Client: The target is a BON domain-containing protein from Flavobacterium. What chemical problem does the site pose?

Consultant: It is largely polar, with acidic side chains along its strands and loops, and backbone groups open to hydrogen bonding. Water already serves such groups well, so a binder must offer well-placed partners in exchange.

Client: The target sequence is: MNSNTTLKERIEKNLERSYFANNIIIDVIDDEVTLKGTVGSYEVKDKIEQIVLNFSEVQAVNNELAIYNEN

The starting design, a 90-residue minibinder, is: SLRAFAQEIRQEVLRLDAREEAEEDPERRERLRAEVRAEKRALRKELLRAAVREHRQRGVSREEIIAILARVFPGPGMNPEKMFLAALAQ

This is the structural model for those sequences.
Amino acid sequence: MNSNTTLKERIEKNLERSYFANNIIIDVIDDEVTLKGTVGSYEVKDKIEQIVLNFSEVQAVNNELAIYNEN
Amino acid sequence: SLRAFAQEIRQEVLRLDAREEAEEDPERRERLRAEVRAEKRALRKELLRAAVREHRQRGVSREEIIAILARVFPGPGMNPEKMFLAALAQ
């Protein structure tokens, strides 16, 4: 029974289901989300931003995700 | 007017961006980035409060307000329609 899940936790679970979760830090202040960490491509970076923006409580996303250096 | 106030907010946002960009030390820049985010968030709330007031008192249109918000706070991570509708519901 997970009826009291925070916005941060719901975003984290959604990203895990979408297979994007590793190395991403999600910070929520009011209705604003900041995304930090690393992803494998600009396509994934943009996709994660859109997933987060799709939450009704989210008004703004600061997308600070970096792209992996392959080394 | 709403446009005049929005222009003042836009100039402050540009000043904050320039301050962050001018910082060359990675560690200081990271700290400054968080401060700039917080200041921009406060400025956004001020503009939204003014936008709601002007909509209610002077009938400034939703479309004009959305355009103003998008100009001052641009980027794919910003949802000006959602911002305004949420502020209006208060």
């Amino acid at each position: 029974m997970n009826s009291n899940t925070t916005l941060k936790e719901r975003i984290e679970k959604n990203l895990e289901r979408s297979y994007f979760a590793n190395n991403i830090i999600i910070d929520v202040i009011d209705d604003e989300v900041t995304l930090k960490g690393t992803v494998g491509s600009y396509e994934v970076k943009d996709k994660i931003e859109q997933i987060v923006l799709n939450f009704s409580e989210v008004q703004a996303v600061n997308n600070e995700l970096a792209i992996y250096n392959e080394n | 007017s709403l446009r005049a106030f929005a222009q003042e907010i836009r100039q402050e946002v540009l000043r904050l961006d320039a301050r962050e960009e001018a910082e060359e030390d990675p560690e200081r820049r990271e700290r400054l980035r968080a401060e700039v985010r917080a200041e921009k968030r406060a400025l956004r709330k001020e503009l939204l409060r003014a936008a709601v007031r002007e909509h209610r008192q002077r009938g400034v249109s939703r479309e004009e307000i959305i355009a103003i918000l998008a100009r001052v706070f641009p980027g794919p991570g910003m949802n000006p329609e959602k911002m305004f509708l949420a502020a209006l519901a208060q």

Consultant: Every structure and every effect on binding here is a computational prediction, with nothing measured. Each mutation is made on the incumbent, the best design so far, and compared with it.

Client: The first round is K82R. The binder's K82, in helix 4, hydrogen-bonds to the target backbone at L53, F55 and V58, and rests against V58 and Q59. Is the binder improved?

Consultant: It appears so: predicted binding improves, and K82R is kept. Arginine retains those bonds, adds one to the backbone of S56, and lies against S56 and Q59. Its broad spread of hydrogen-bond donors probably suits this cluster of carbonyls, where a target helix gives way to a loop.

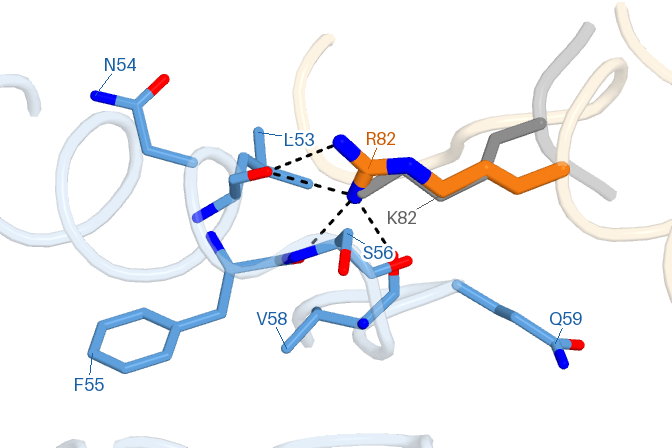
K82R near target L53, F55, S56 and V58, with the old side chain gray, the new one orange and target residues blue. These views use one predicted model apiece and draw its polar contacts as dashes; the text goes by what most predictions agree on, which may be fewer bonds.

Client: The binder's R41, in helix 2, touches target I29 and forms a salt bridge with E32. Is R41Y predicted to be enhancing, neutral or detrimental?

Consultant: Detrimental. Tyrosine touches E32 and hydrogen-bonds to D31, but the salt bridge goes. Elsewhere, the binder's R44 gains a bridge to D31, while K45 loses its bridge to D30 and R82 its bond to S56. A neutral ring seems a poor substitute for positive charge beside these acids.

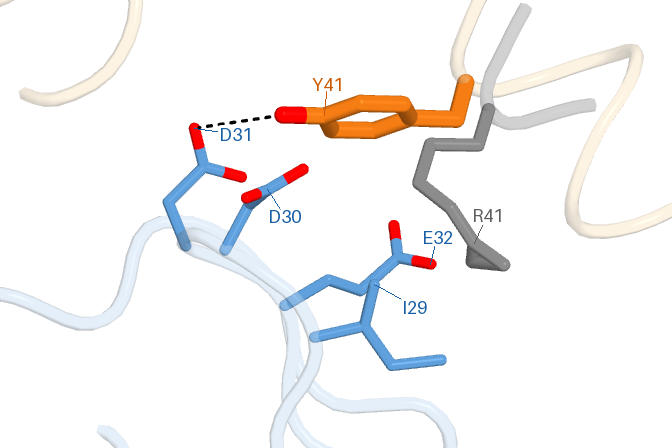
R41Y beside target I29, D30, D31 and E32.

Client: In the binder's loop, G77 makes backbone hydrogen bonds to target E49 and V61. Is binding lost with G77Y?

Consultant: Yes, predicted binding declines sharply, and no reliable complex emerges. Glycine allows close approach and unusual backbone angles, and a bulky ring may prevent both.

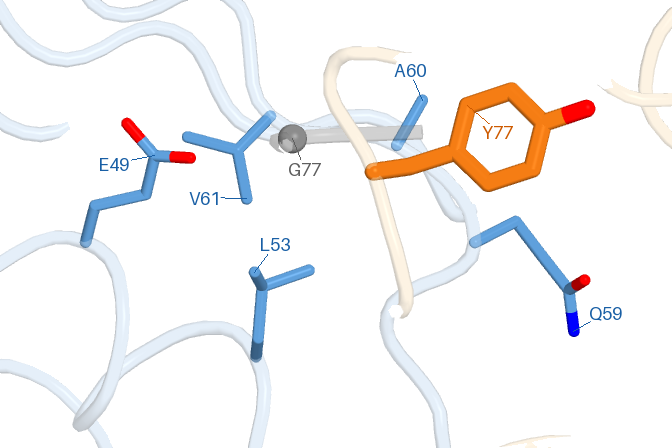
G77Y near target E49, L53 and V61.

Client: Next door, the binder's M78 rests on target A60. Is the M78Q variant worse at binding than the incumbent?

Consultant: No, it is predicted to be better, so M78Q joins K82R. Glutamine only grazes Q59, A60 and V61, so the contacts don't explain the gain. A neutral polar side chain may simply suit this lightly engaged position.

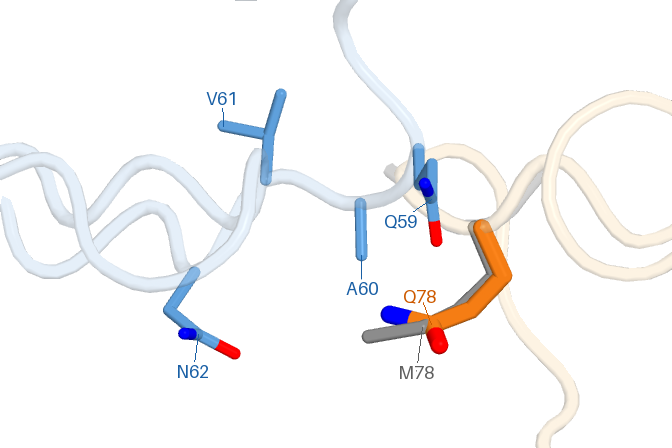
M78Q beside target Q59, A60 and V61.

Client: The binder's R82 bonds to the target backbone at L53, F55, S56 and V58. Is the design improved by the reversal R82K?

Consultant: It appears not; predicted binding worsens. Lysine still touches S56 but no longer bonds to it. As the charge is unchanged, the shape and arrangement of the donors probably matter.

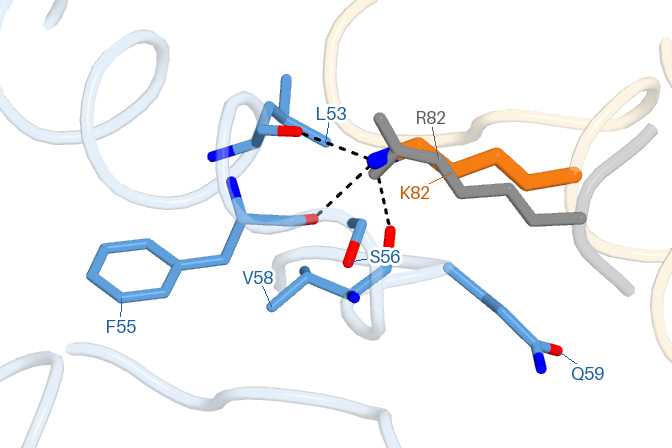
R82K near target L53, F55, S56 and V58.

Client: S1, at the binder's N-terminus, has no lasting contact with the target. How would you classify the effect of S1G on affinity?

Consultant: Neutral, in the prediction, so serine stays. Glycine makes no lasting contact either, which presumably leaves the interface undisturbed.

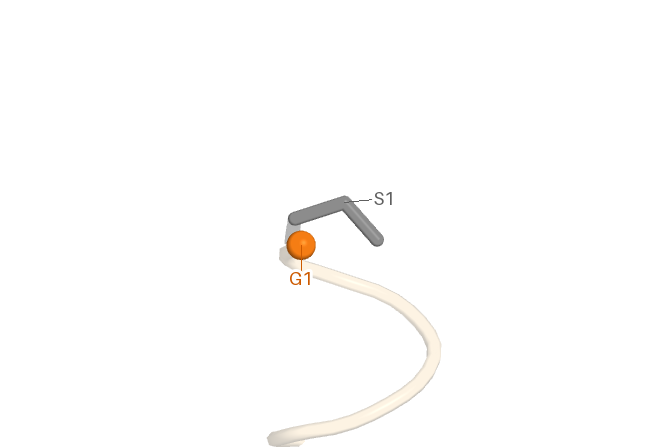
S1G, with no target residue close enough to draw.

Client: Back to the binder's R82 and its bonds to the target backbone from L53 to V58. Is binding lost with R82E?

Consultant: Yes, predicted binding falls steeply, with no dependable placement on the target. Glutamate normally cannot donate hydrogen bonds, and its negative charge would likely be repelled by the carbonyl oxygens.

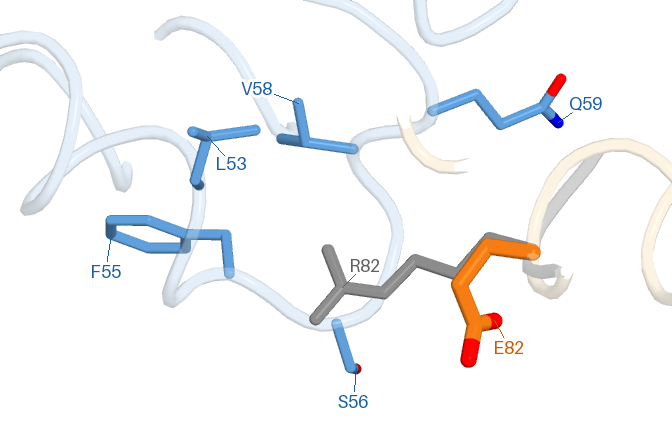
R82E laid onto the earlier design's pose, near target L53, F55, S56 and V58.

Client: The binder's R41 still touches target I29 and pairs with E32. Is the R41N variant worse than the incumbent?

Consultant: Yes, far worse in the prediction, and its position on the target is uncertain. Asparagine is short and uncharged. Taken with tyrosine, this suggests that hydrogen bonding alone cannot replace a long, positive side chain here.

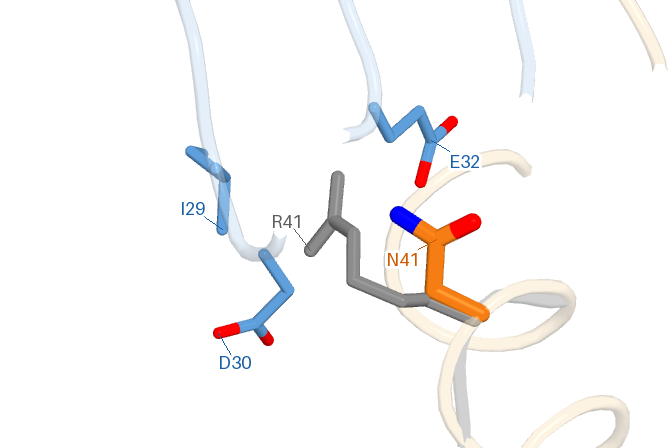
R41N laid onto the earlier design's pose, near target I29, D30 and E32.

Client: The binder's R37, in helix 2, lies across target T34, N62 and E64 and forms a salt bridge with E64, though it is close to the positive K36. Is the binder improved by R37H?

Consultant: It appears not; predicted binding worsens greatly. Histidine touches N62 and hydrogen-bonds to E64, but the salt bridge and the T34 contact vanish. Arginine's reach and charge seem to outweigh any repulsion from K36.

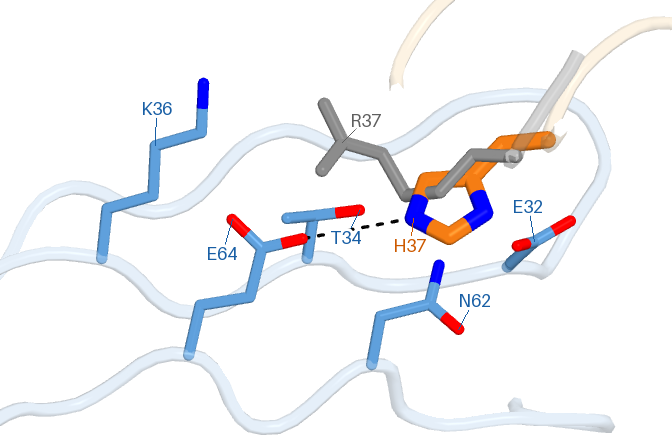
R37H near target T34, K36, N62 and E64.

Client: And R37Y, replacing that same arginine across T34, N62 and E64: enhancing, neutral or detrimental?

Consultant: Strongly detrimental, by prediction, with no convincing bound arrangement. Tyrosine is longer than histidine, but it is stiff and uncharged, so it probably cannot both follow the strand surface and satisfy E64.

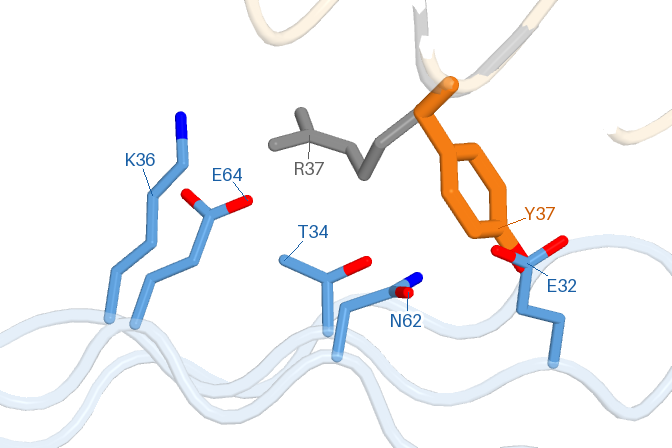
R37Y laid onto the earlier design's pose, near target T34, N62 and E64.

Client: R82H replaces the binder arginine that bonds to target L53, F55, S56 and V58. Is binding lost?

Consultant: No, it is predicted to be preserved, though without a gain R82 stays. Histidine bonds to the backbone of L53, F55 and V58 and touches N54 and S56. Helix 2 contacts shift too: R33 forms a salt bridge with target E64, R41 forms one with D30, and R44 bonds to Q59, while R37 leaves T34. Histidine makes the same backbone bonds as lysine yet matches arginine, so the S56 bond cannot be the whole story. A flat nitrogen donor may fit best, or those other shifts may compensate.

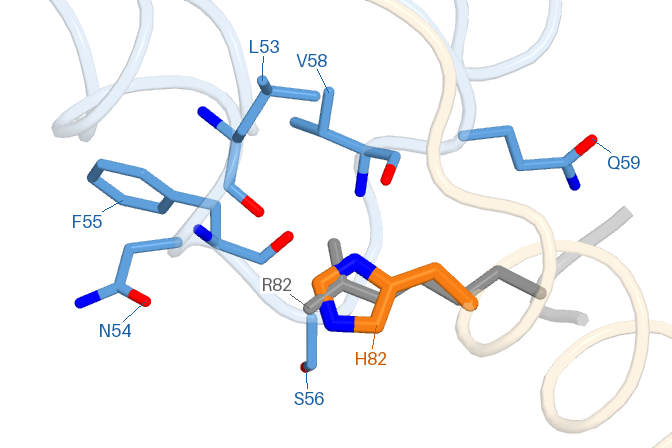
R82H near target L53, N54, F55, S56 and V58.

Client: The binder's G77 pairs backbone to backbone with target V61. Is the G77H variant worse than the incumbent?

Consultant: Yes, much worse in the prediction, leaving no trustworthy complex. Histidine fares like tyrosine, which suggests little room for a ring or a need for glycine's flexibility.

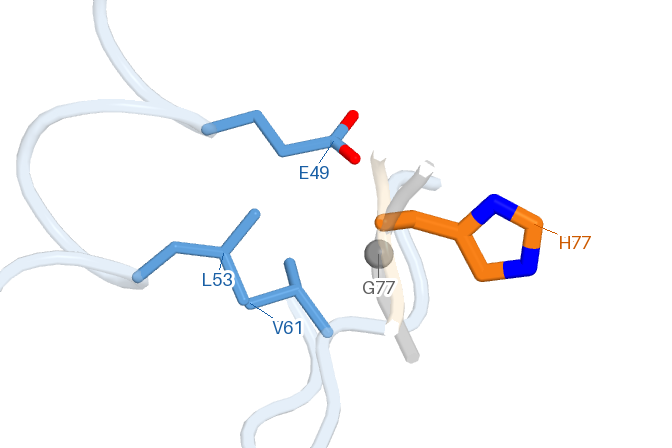
G77H near target E49, L53 and V61.

Client: The binder's loop residue P76 only brushes target E49 and L53. Is the design improved by P76Y?

Consultant: It appears not; predicted binding drops severely, and the docking becomes unreliable. Such light contacts don't account for that. Proline may hold the loop in shape for the neighbouring backbone bonds, or tyrosine may be too large.

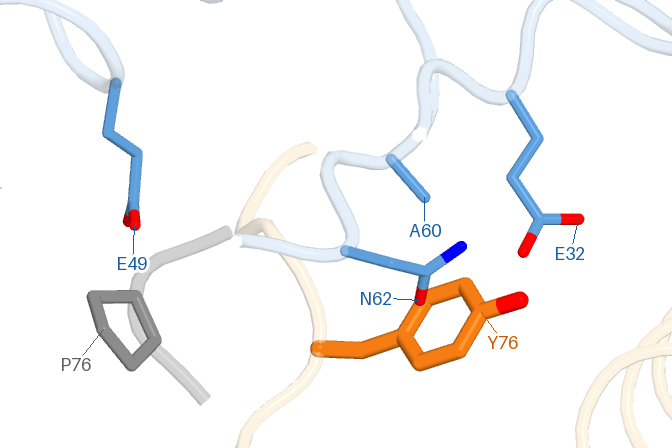
P76Y laid onto the earlier design's pose, near target E32, E49, A60 and N62.

Client: The binder's Q78 makes only glancing contact with target Q59, A60 and V61. How would you classify Q78E?

Consultant: Heavily detrimental in the prediction, with no well-defined binding position. The shape hardly changes, so the likely cause is negative charge against an acid-rich target, or loss of the amide's donor group.

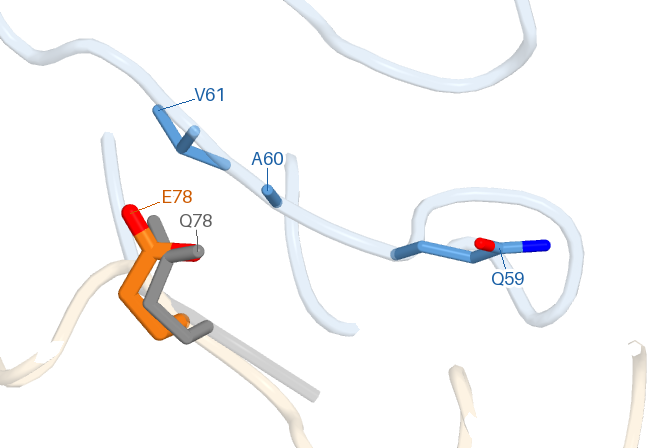
Q78E beside target Q59, A60 and V61.

Client: What of R82F, at the binder arginine that bonds to the target backbone around S56? Is binding lost?

Consultant: Yes, predicted binding declines drastically, and no credible complex is found. Phenylalanine is flat like histidine but has no donors, so hydrogen bonding to the carbonyls is probably what this position requires.

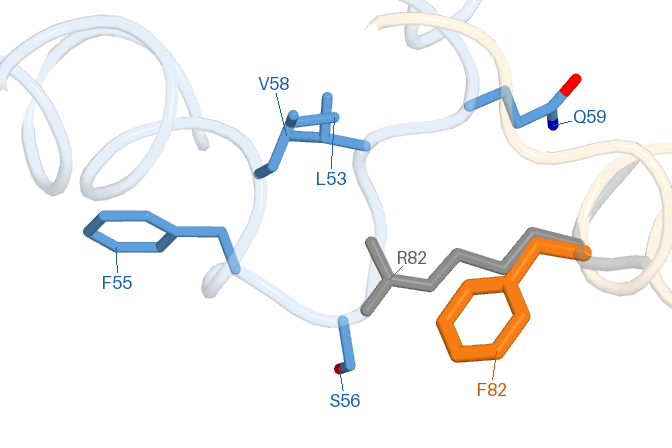
R82F laid onto the earlier design's pose, near target L53, F55, S56 and V58.

Client: The binder's loop residue N79 touches target Q59 and pairs with it backbone to backbone. Is the N79R variant worse than the incumbent?

Consultant: No, it is predicted to be better, and N79R is carried forward. Arginine keeps both Q59 interactions and also reaches L53, while the binder's K45 settles against D30. The long side chain probably covers some hydrophobic surface, and its charge may suit the acidic target.

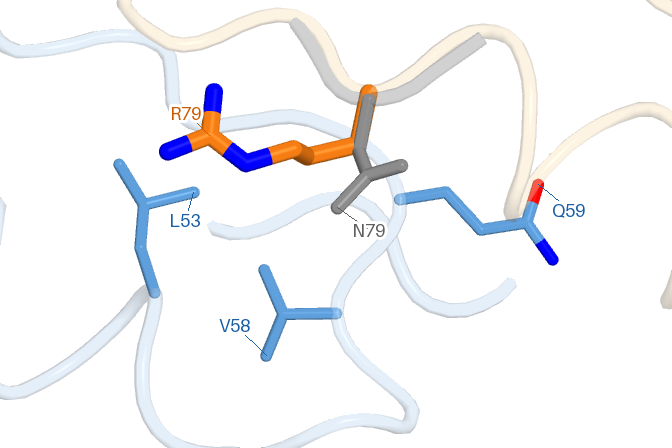
N79R near target L53, V58 and Q59.

Client: The binder's Q78 still just skims target Q59, A60 and V61. Is the design improved by Q78L?

Consultant: It appears not; predicted binding worsens. Leucine only skims Q59 and A60, so it seems to bury too little to repay its hydrophobicity. That fits methionine also trailing glutamine, though the contacts say little.

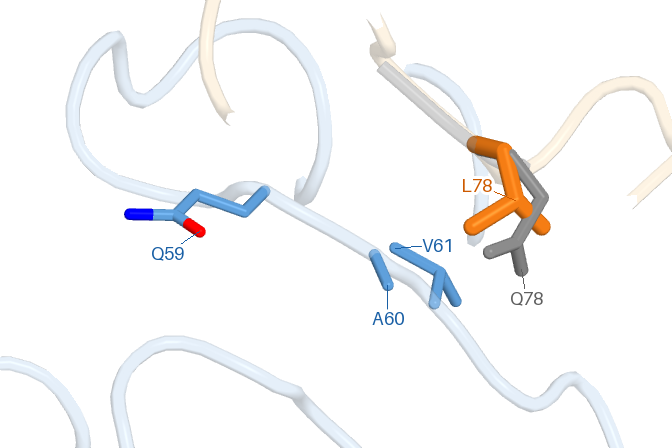
Q78L beside target Q59, A60 and V61.

Client: The binder's M83, in helix 4, leans on target Q59. Is M83V enhancing, neutral or detrimental?

Consultant: Detrimental, by a large predicted margin. Valine still touches Q59, and although the binder's K45 no longer rests against D30, the contacts hardly explain so large a drop. A short, beta-branched residue may unsettle the helix that carries R82.

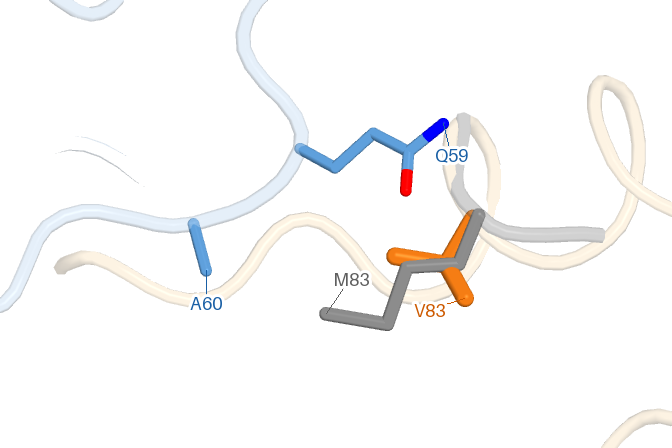
M83V beside target Q59 and A60.

Client: Which design comes out best overall?

Consultant: The one carrying M78Q, N79R and K82R. It is predicted to bind far better than the start, and its interface is modelled with confidence. Its sequence is: SLRAFAQEIRQEVLRLDAREEAEEDPERRERLRAEVRAEKRALRKELLRAAVREHRQRGVSREEIIAILARVFPGPGQRPERMFLAALAQ

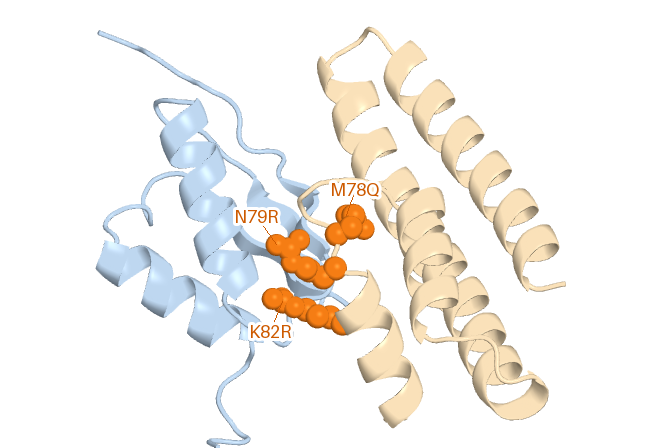
The whole final complex, with the target pale blue, the binder pale orange and side chains that differ from the start as orange spheres.

Client: So what does this target want from a binder?

Consultant: The predictions favor long, positive side chains along helix 2, with R37 meeting target E64 and R41 meeting E32. The binder's R33, R44 and K45 add salt bridges to E64, E32 and D30, and its E30 pairs with target K36, though no round tests these.

In the loop, they favor proline at 76, glycine at 77 for backbone pairing with target V61, neutral glutamine at 78, and arginine at 79, reaching L53 while its backbone pairs with Q59. In helix 4, they favor a donor at 82 for the target's carbonyls, with arginine or histidine ahead of lysine, and methionine over valine at 83.

They argue against rings at 76 and 77, uncharged replacements at 37 and 41, acids at 78 or 82, a hydrophobic side chain at 78, and a ring without donors at 82.